# Fitting a nanobody to the helical face of a FlgN family protein

A tyrosine, the only aromatic residue in the site, sits among leucines and a methionine on the helical face of the target, a FlgN family protein. Charged and polar side chains surround this patch. The binder is a 113-residue nanobody, or VHH. All complexes described here are modelled, and the binding outcomes drawn from them are predictions, not measurements.

Target sequence: MNNLLTTLDKMQEVLSSLREVMNEEQQQLASGLINGNLLQRITEDKSALLSTLNYLDEMRRTTEQSVGTQAPYRGNSDMARRWTAIQKHTCQLRDANTHNGLLLQQQMRFTNDALSVLKPHQTQAFYGPDGLGKGQSTLSRKG

Starting nanobody: QVQLQESGGGLVQAGGSLRLSCAASGNISSFRIMGWYRQAPGKEREFVAAIFNDGLTLYADSVKGRFTISRDNAKNTVYLQMNSLKPEDTAVYYCASLSNGYWGQGTQVTVSS

Predicted starting complex, target first:
Amino acid sequence: MNNLLTTLDKMQEVLSSLREVMNEEQQQLASGLINGNLLQRITEDKSALLSTLNYLDEMRRTTEQSVGTQAPYRGNSDMARRWTAIQKHTCQLRDANTHNGLLLQQQMRFTNDALSVLKPHQTQAFYGPDGLGKGQSTLSRKG
Amino acid sequence: QVQLQESGGGLVQAGGSLRLSCAASGNISSFRIMGWYRQAPGKEREFVAAIFNDGLTLYADSVKGRFTISRDNAKNTVYLQMNSLKPEDTAVYYCASLSNGYWGQGTQVTVSS
């Protein structure tokens, strides 16, 4: 029980950090200027946070099996509240990532020639239509 | 601005050990999530290990049991002890503060067979 609560709290810490990175990304994209070095750094940050979240989620699922419970943790208000917050934050991040992906696509139309050289090096793979493109998702079945 | 500096990389034979260090210029207690990541030529950067400020650790399956992450808050340093090294561990290893988005410049680890 305490290990599961701790895991849920760590997932919220990672989601909070990911939200901060997504807010920074949105601010930069809204400025109307593409900074390739900053976008690469943001991409690395998002990828690292998503892989950490994947490993925490795997730990959560393993702990659930060990103690005989499962999300949404009905009957345990402390865990249920944490799970609800995690789901809410995940949905907000998905929406933010989709929004930022659309902003980037508009910026790339204006600088198409310069960015076309970079396409094979992951720019489109990181900012697919849903903002969490399947080719770069660390929430995939790896973890 | 916070700076992270990795050290301890090098060339080692398979089965050997290395200890990587990541020194931070600021107070590490504000870095609630610290981690090690690696990138081999032609591959994407991948997760190796992470440590939270309360001591919880996470490991990638490929390194579990061989690598140990630790932190020394008094020295503002995070360590990665790498034992039983394999050629597939060859990569540039990066230290990161995930709560703040700071990254080191990386240190090369090369494991020869």

Residues are numbered sequentially along each chain, without an antibody numbering scheme. Every replacement is in the binder, and each variant is compared with the working design, the best one so far.

At the start, the binder's CDR2 loop lies against target K10, V14, L56 and M59, while CDR3 reaches target T52. Binder framework residues Y37, R45, F47 and W103 cover the stretch from target E44 to Y55.

## The three loops against the helices

Would L98I be expected to hurt how this binder sticks to the target? No, it likely has no real effect. In CDR3, the leucine packs against target T52, whereas the isoleucine rests on target L49. The two side chains are alike in size and greasiness, so one nonpolar contact may simply stand in for another. The working design keeps L98.

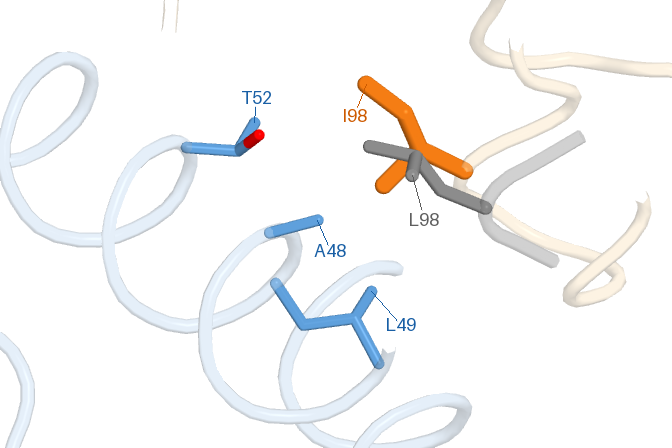
L98I near target A48, L49 and T52, with the old side chain in gray, the new one in orange and the target's residues in blue. In every panel, a dashed line is a polar contact in that particular model; a bond that most other predictions lack is treated as absent in the text.

Is L56F likely to be harmful to binding? No, it is predicted to be beneficial. The binder's leucine in CDR2 leans on target K10. The phenylalanine keeps that contact and extends to target T6, L56 and M59, although binder F52 loses touch with target L56. A broad ring plausibly covers more of the nonpolar surface here, including the hydrocarbon stem of the lysine. L56F enters the working design.

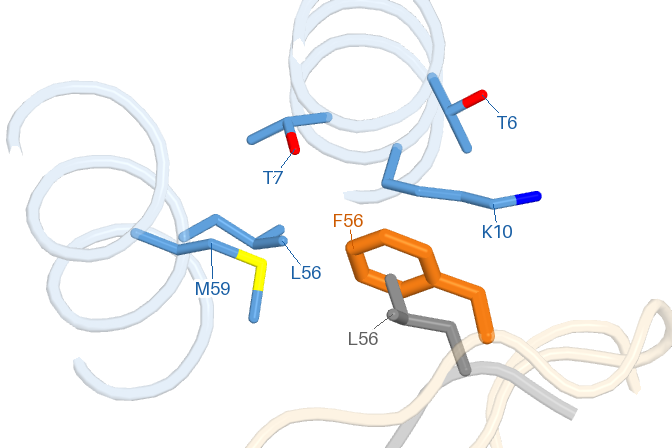
L56F with target T6, T7, K10, L56 and M59.

Does S99V weaken predicted binding? Yes, it does. This CDR3 position only grazes target S17 and E20, whether it holds serine or valine, so the contacts do not explain the loss. A branched, nonpolar group may be ill suited to these polar surroundings. S99 stays.

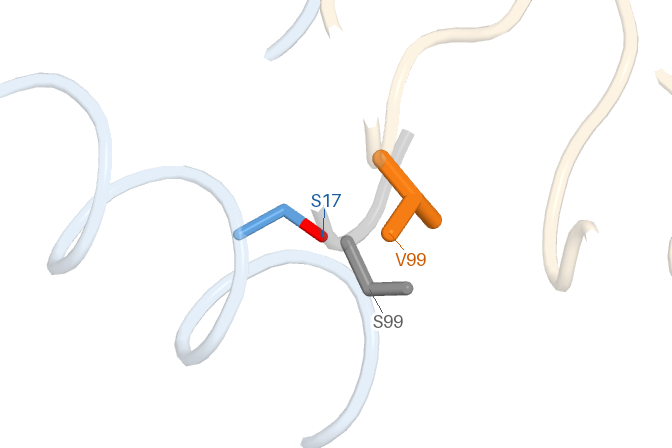
S99V beside target S17.

What is the expected binding outcome of F52D? Probably greatly diminished binding. The phenylalanine in CDR2 lies against target K10, E13 and V14, and with aspartate the complex has no reliable modelled arrangement. The replacement removes a large nonpolar surface and could put a negative charge near target E13, both plausible causes. F52 is retained.

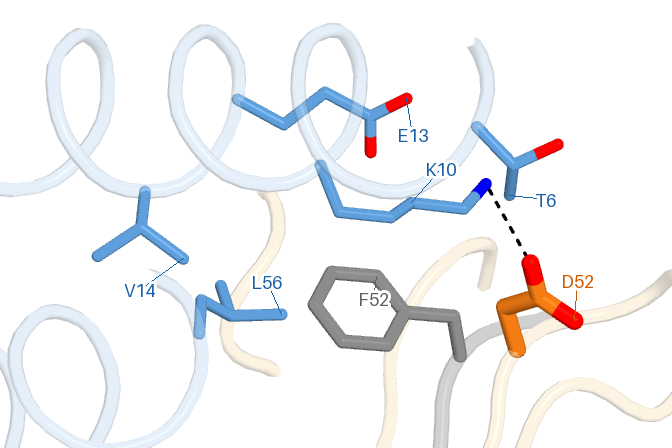
F52D with target T6, K10, E13, V14 and L56.

Would R32N hurt the binder's predicted hold on the target? No, there is likely little difference. The arginine in CDR1 only brushes target E13, while the asparagine forms a hydrogen bond to it. Such a bond may earn little if it merely replaces bonds to water. The working design keeps R32.

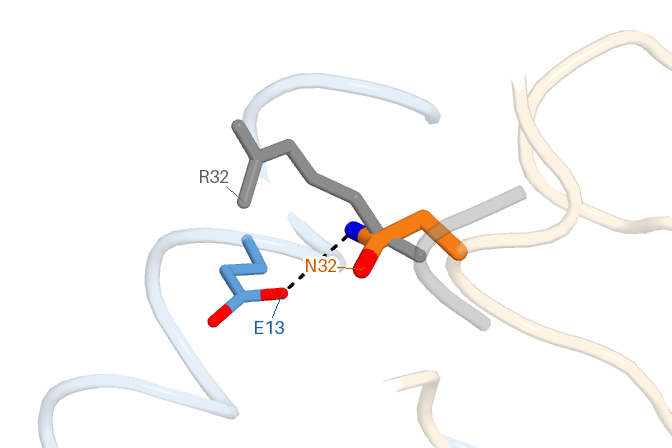
R32N beside target E13.

## CDR2 near target Y55 and M59

Is L58K likely to be harmful to binding? Yes, likely very harmful. The leucine nestles against target Y55, L56 and M59, and the lysine variant cannot be placed on the target with confidence. That patch is largely nonpolar, so the probable difficulty is taking a charged amine out of water with no partner to compensate. The lysine is discarded.

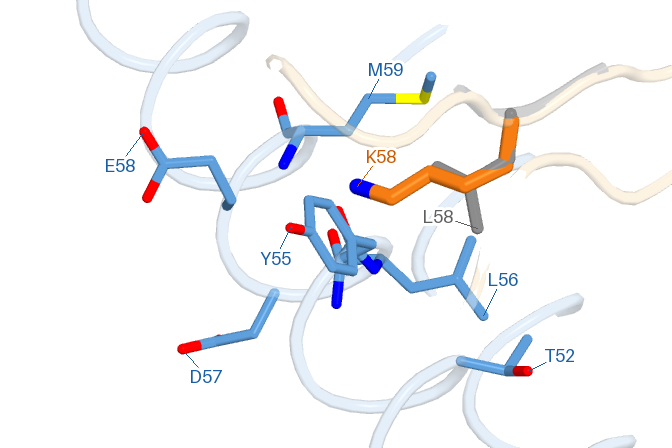
L58K, with the variant laid onto the earlier design's pose, near target T52, Y55, L56, D57, E58 and M59.

Does T57S weaken binding in the model? No, binding looks unaffected. Threonine and serine both sit at the edge of contact with target M59. Neighboring binder L58 stops packing on that methionine, at no evident cost. The methyl group of T57 seems to matter little, and the working design is unchanged.

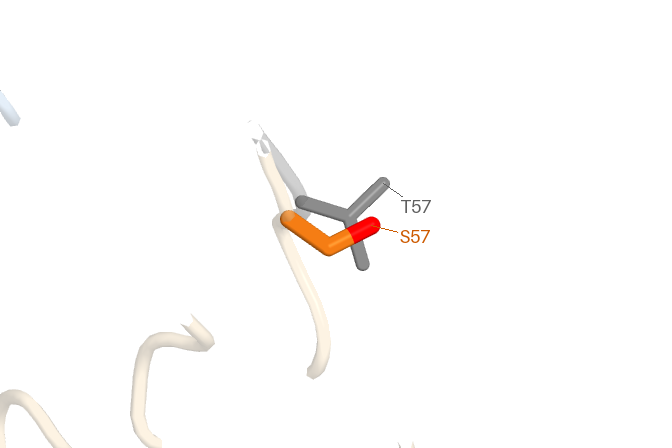
T57S, with no target residue close enough to be drawn.

What is the expected binding outcome of L58V? Probably improved binding. Valine touches target Y55, L56 and M59 just as leucine does, so the contacts alone do not account for the gain. A shorter side chain may fit more comfortably while preserving the nonpolar character that lysine gives up. The working design now carries L56F/L58V.

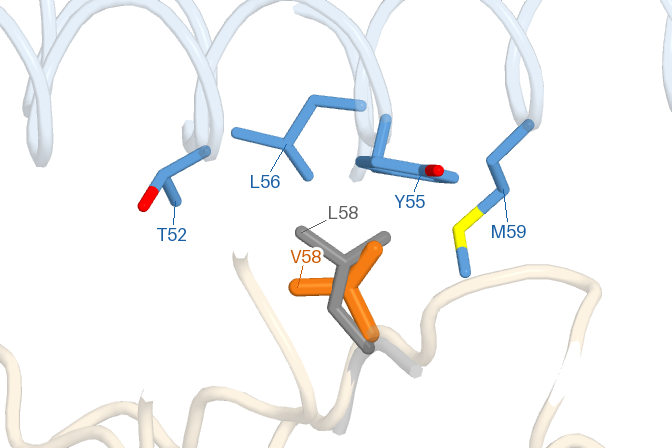
L58V with target T52, Y55, L56 and M59.

## Along the flanks of CDR3 and CDR2

Would G101D hurt how the binder sticks to the target? Yes, it is predicted to hurt. The glycine in CDR3 makes only glancing contact with target R41 and D45. Aspartate brings a negative charge close to target E24 and D45, and repulsion is the likely reason for the loss, though giving up glycine's flexibility could contribute. G101 remains.

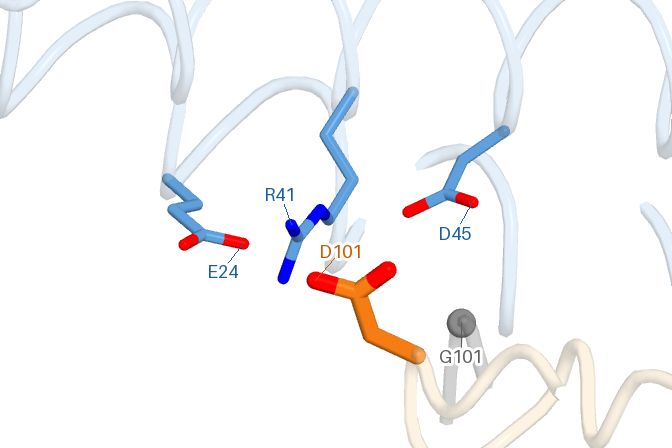
G101D among target E24, R41 and D45.

Is F56H likely to be harmful to binding? Yes, likely harmful. In the working design, the phenylalanine now rests on target T6, K10 and M59, and histidine meets those same residues. Its ring is smaller and more polar, however. Since phenylalanine also outperforms leucine here, the position appears to reward breadth and hydrophobicity together. F56 is kept.

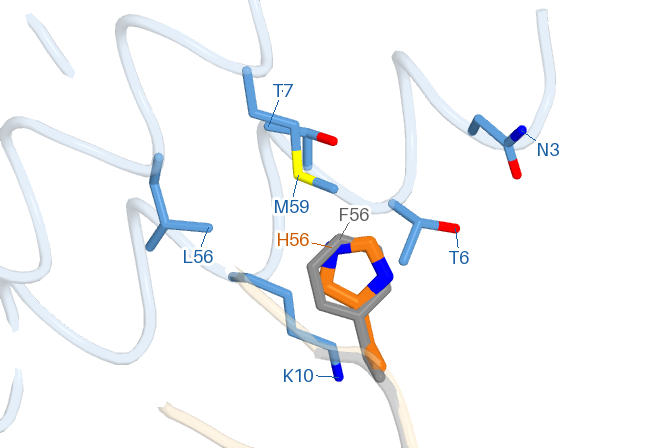
F56H with target N3, T6, T7, K10, L56 and M59.

Does Y59F weaken predicted binding? No, it looks much the same. Either ring at this CDR2 position only skims target Y55, which suggests that the hydroxyl does little for the interface. Elsewhere, binder R32 gains a hydrogen bond to target S17 without an apparent benefit. The working design keeps Y59.

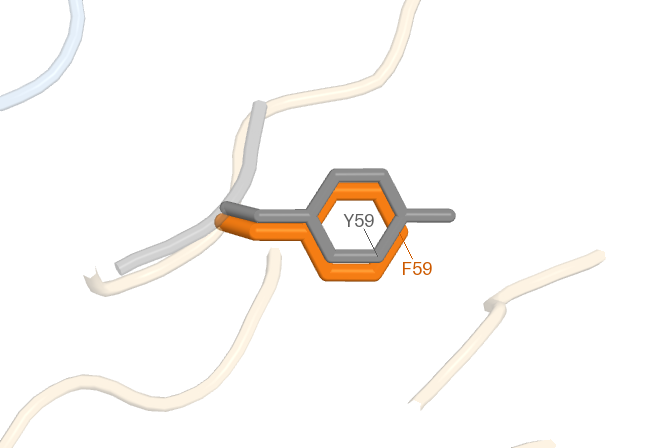
Y59F, with no target residue near enough to appear.

## Across the face from target D45 to K10

What is the expected binding outcome of L98P? Probably improved binding. The leucine, by now touching target L49 and T52, gives way to a proline that packs against target D45, A48 and L49.

Other contacts shift too. Binder R32 gains a hydrogen bond to target S17 and a salt bridge with target E20, and binder F52 reaches target T52. Binder Y37 loses its hydrogen bond to that threonine. Proline is compact and restricts the backbone, so it may seat CDR3 in a way that isoleucine does not, but the gain cannot be assigned to any single contact. The working design becomes L56F/L58V/L98P.

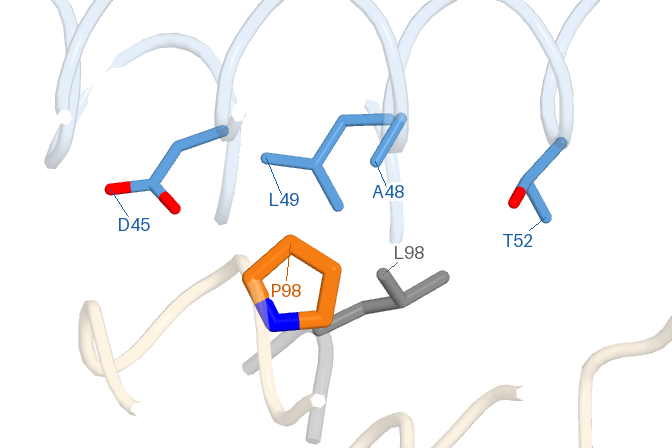
L98P with target D45, A48, L49 and T52.

Would F52E be expected to hurt the binder's grip? Yes, it is predicted to hurt badly. The phenylalanine now spans target K10, E13, V14 and T52, and the glutamate variant yields no trustworthy binding geometry. Glutamate reaches farther than aspartate but fares similarly, suggesting that an acid cannot substitute for the ring even with target K10 nearby. F52 stays.

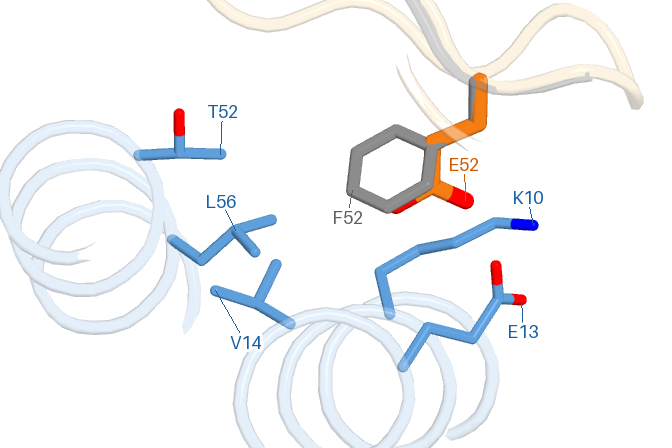
F52E, with the variant laid onto the earlier design's pose, near target K10, E13, V14, T52 and L56.

Is P98K likely to be harmful to binding? Yes, likely severely so. Lysine keeps the contact with target L49 and adds a hydrogen bond to target T52, but gives up proline's packing on target D45 and A48. Binder F52 also loses contact with target T52. Leucine, isoleucine and proline are all nonpolar, and a long, charged chain probably suits this spot much less well. P98 is retained.

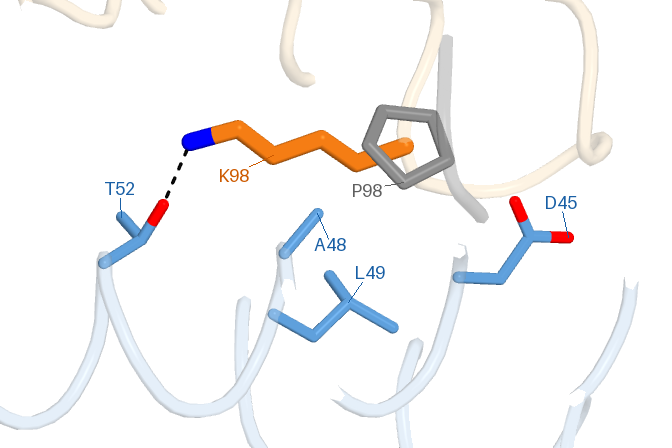
P98K with target D45, A48, L49 and T52.

Does Y59S weaken modelled binding? No, binding looks unaffected. Serine, like tyrosine, scarcely meets target Y55, and binder F52 slips off target T52 with no clear penalty. Neither the hydroxyl removed in Y59F nor the ring removed here seems necessary. Y59 remains in place.

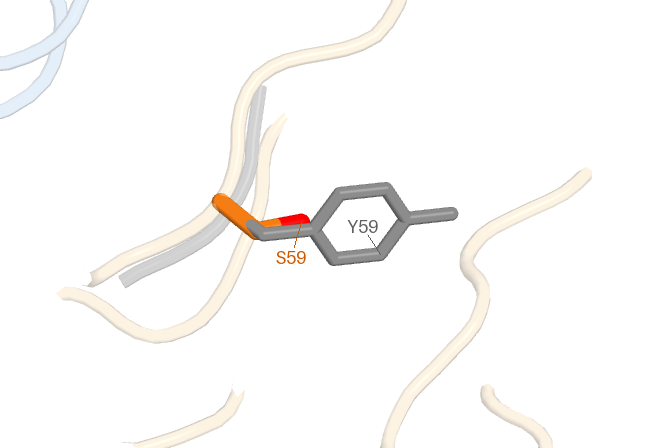
Y59S, with no target residue close enough to be shown.

What is the expected binding outcome of D54N? Probably sharply diminished binding. The aspartate in CDR2 forms a salt bridge with target K10, and with asparagine no dependable pose emerges. Asparagine has nearly the same shape but no charge, which points to the ion pair as an anchor for this loop. The working design keeps D54.

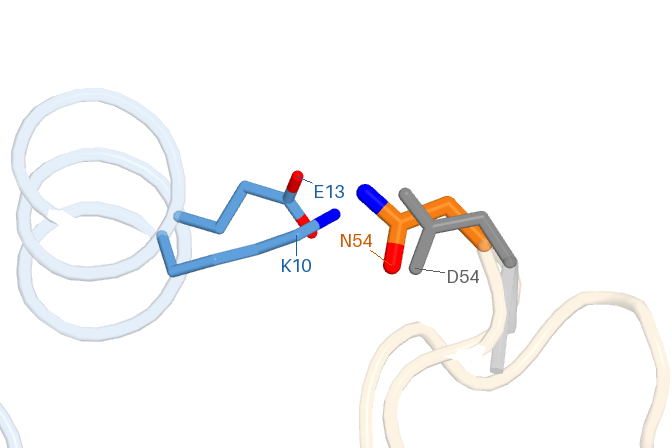
D54N, with the variant laid onto the earlier design's pose, near target K10 and E13.

## What this target wants from a binder

The best design overall is L56F/L58V/L98P. It is predicted to bind far better than the starting nanobody, and its interface is modelled with confidence.

Final nanobody: QVQLQESGGGLVQAGGSLRLSCAASGNISSFRIMGWYRQAPGKEREFVAAIFNDGFTVYADSVKGRFTISRDNAKNTVYLQMNSLKPEDTAVYYCASPSNGYWGQGTQVTVSS

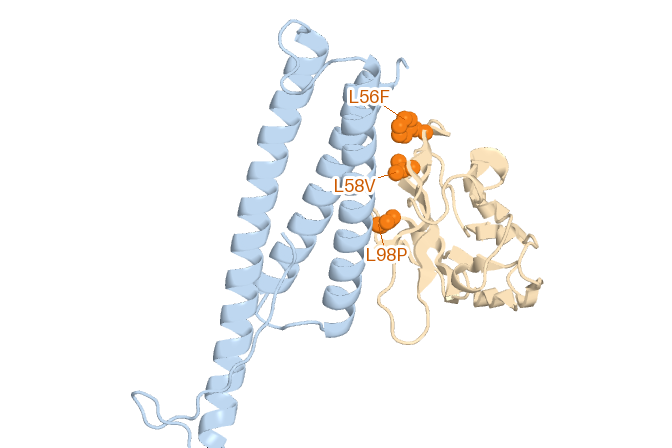
The whole final complex, with the target in pale blue, the binder in pale orange and the side chains that differ from the start as orange spheres.

The predictions favor a CDR2 that meets target K10 in two ways: an acid at binder position 54 pairs with its charge, while phenylalanines at 52 and 56 pack against it and the nearby helical surface. They also favor a small nonpolar residue, valine, at binder position 58 against target Y55, L56 and M59. In CDR3, proline at 98 does best against target D45, A48 and L49.

The binder's framework supplies further modelled contacts, though no variant tests them. Y37, F47 and W103 lay aromatic surface along the helix from target E44 to Y55, and R45 forms a salt bridge with target E44. Binder positions 32, 57 and 59 tolerate the replacements tried, with no predicted gain.

The predictions argue most strongly against acids at binder position 52, lysine at 58 or 98, and loss of the charge at 54. They also disfavor histidine at 56, valine at 99, and an acid at 101, where the target presents negative charges of its own.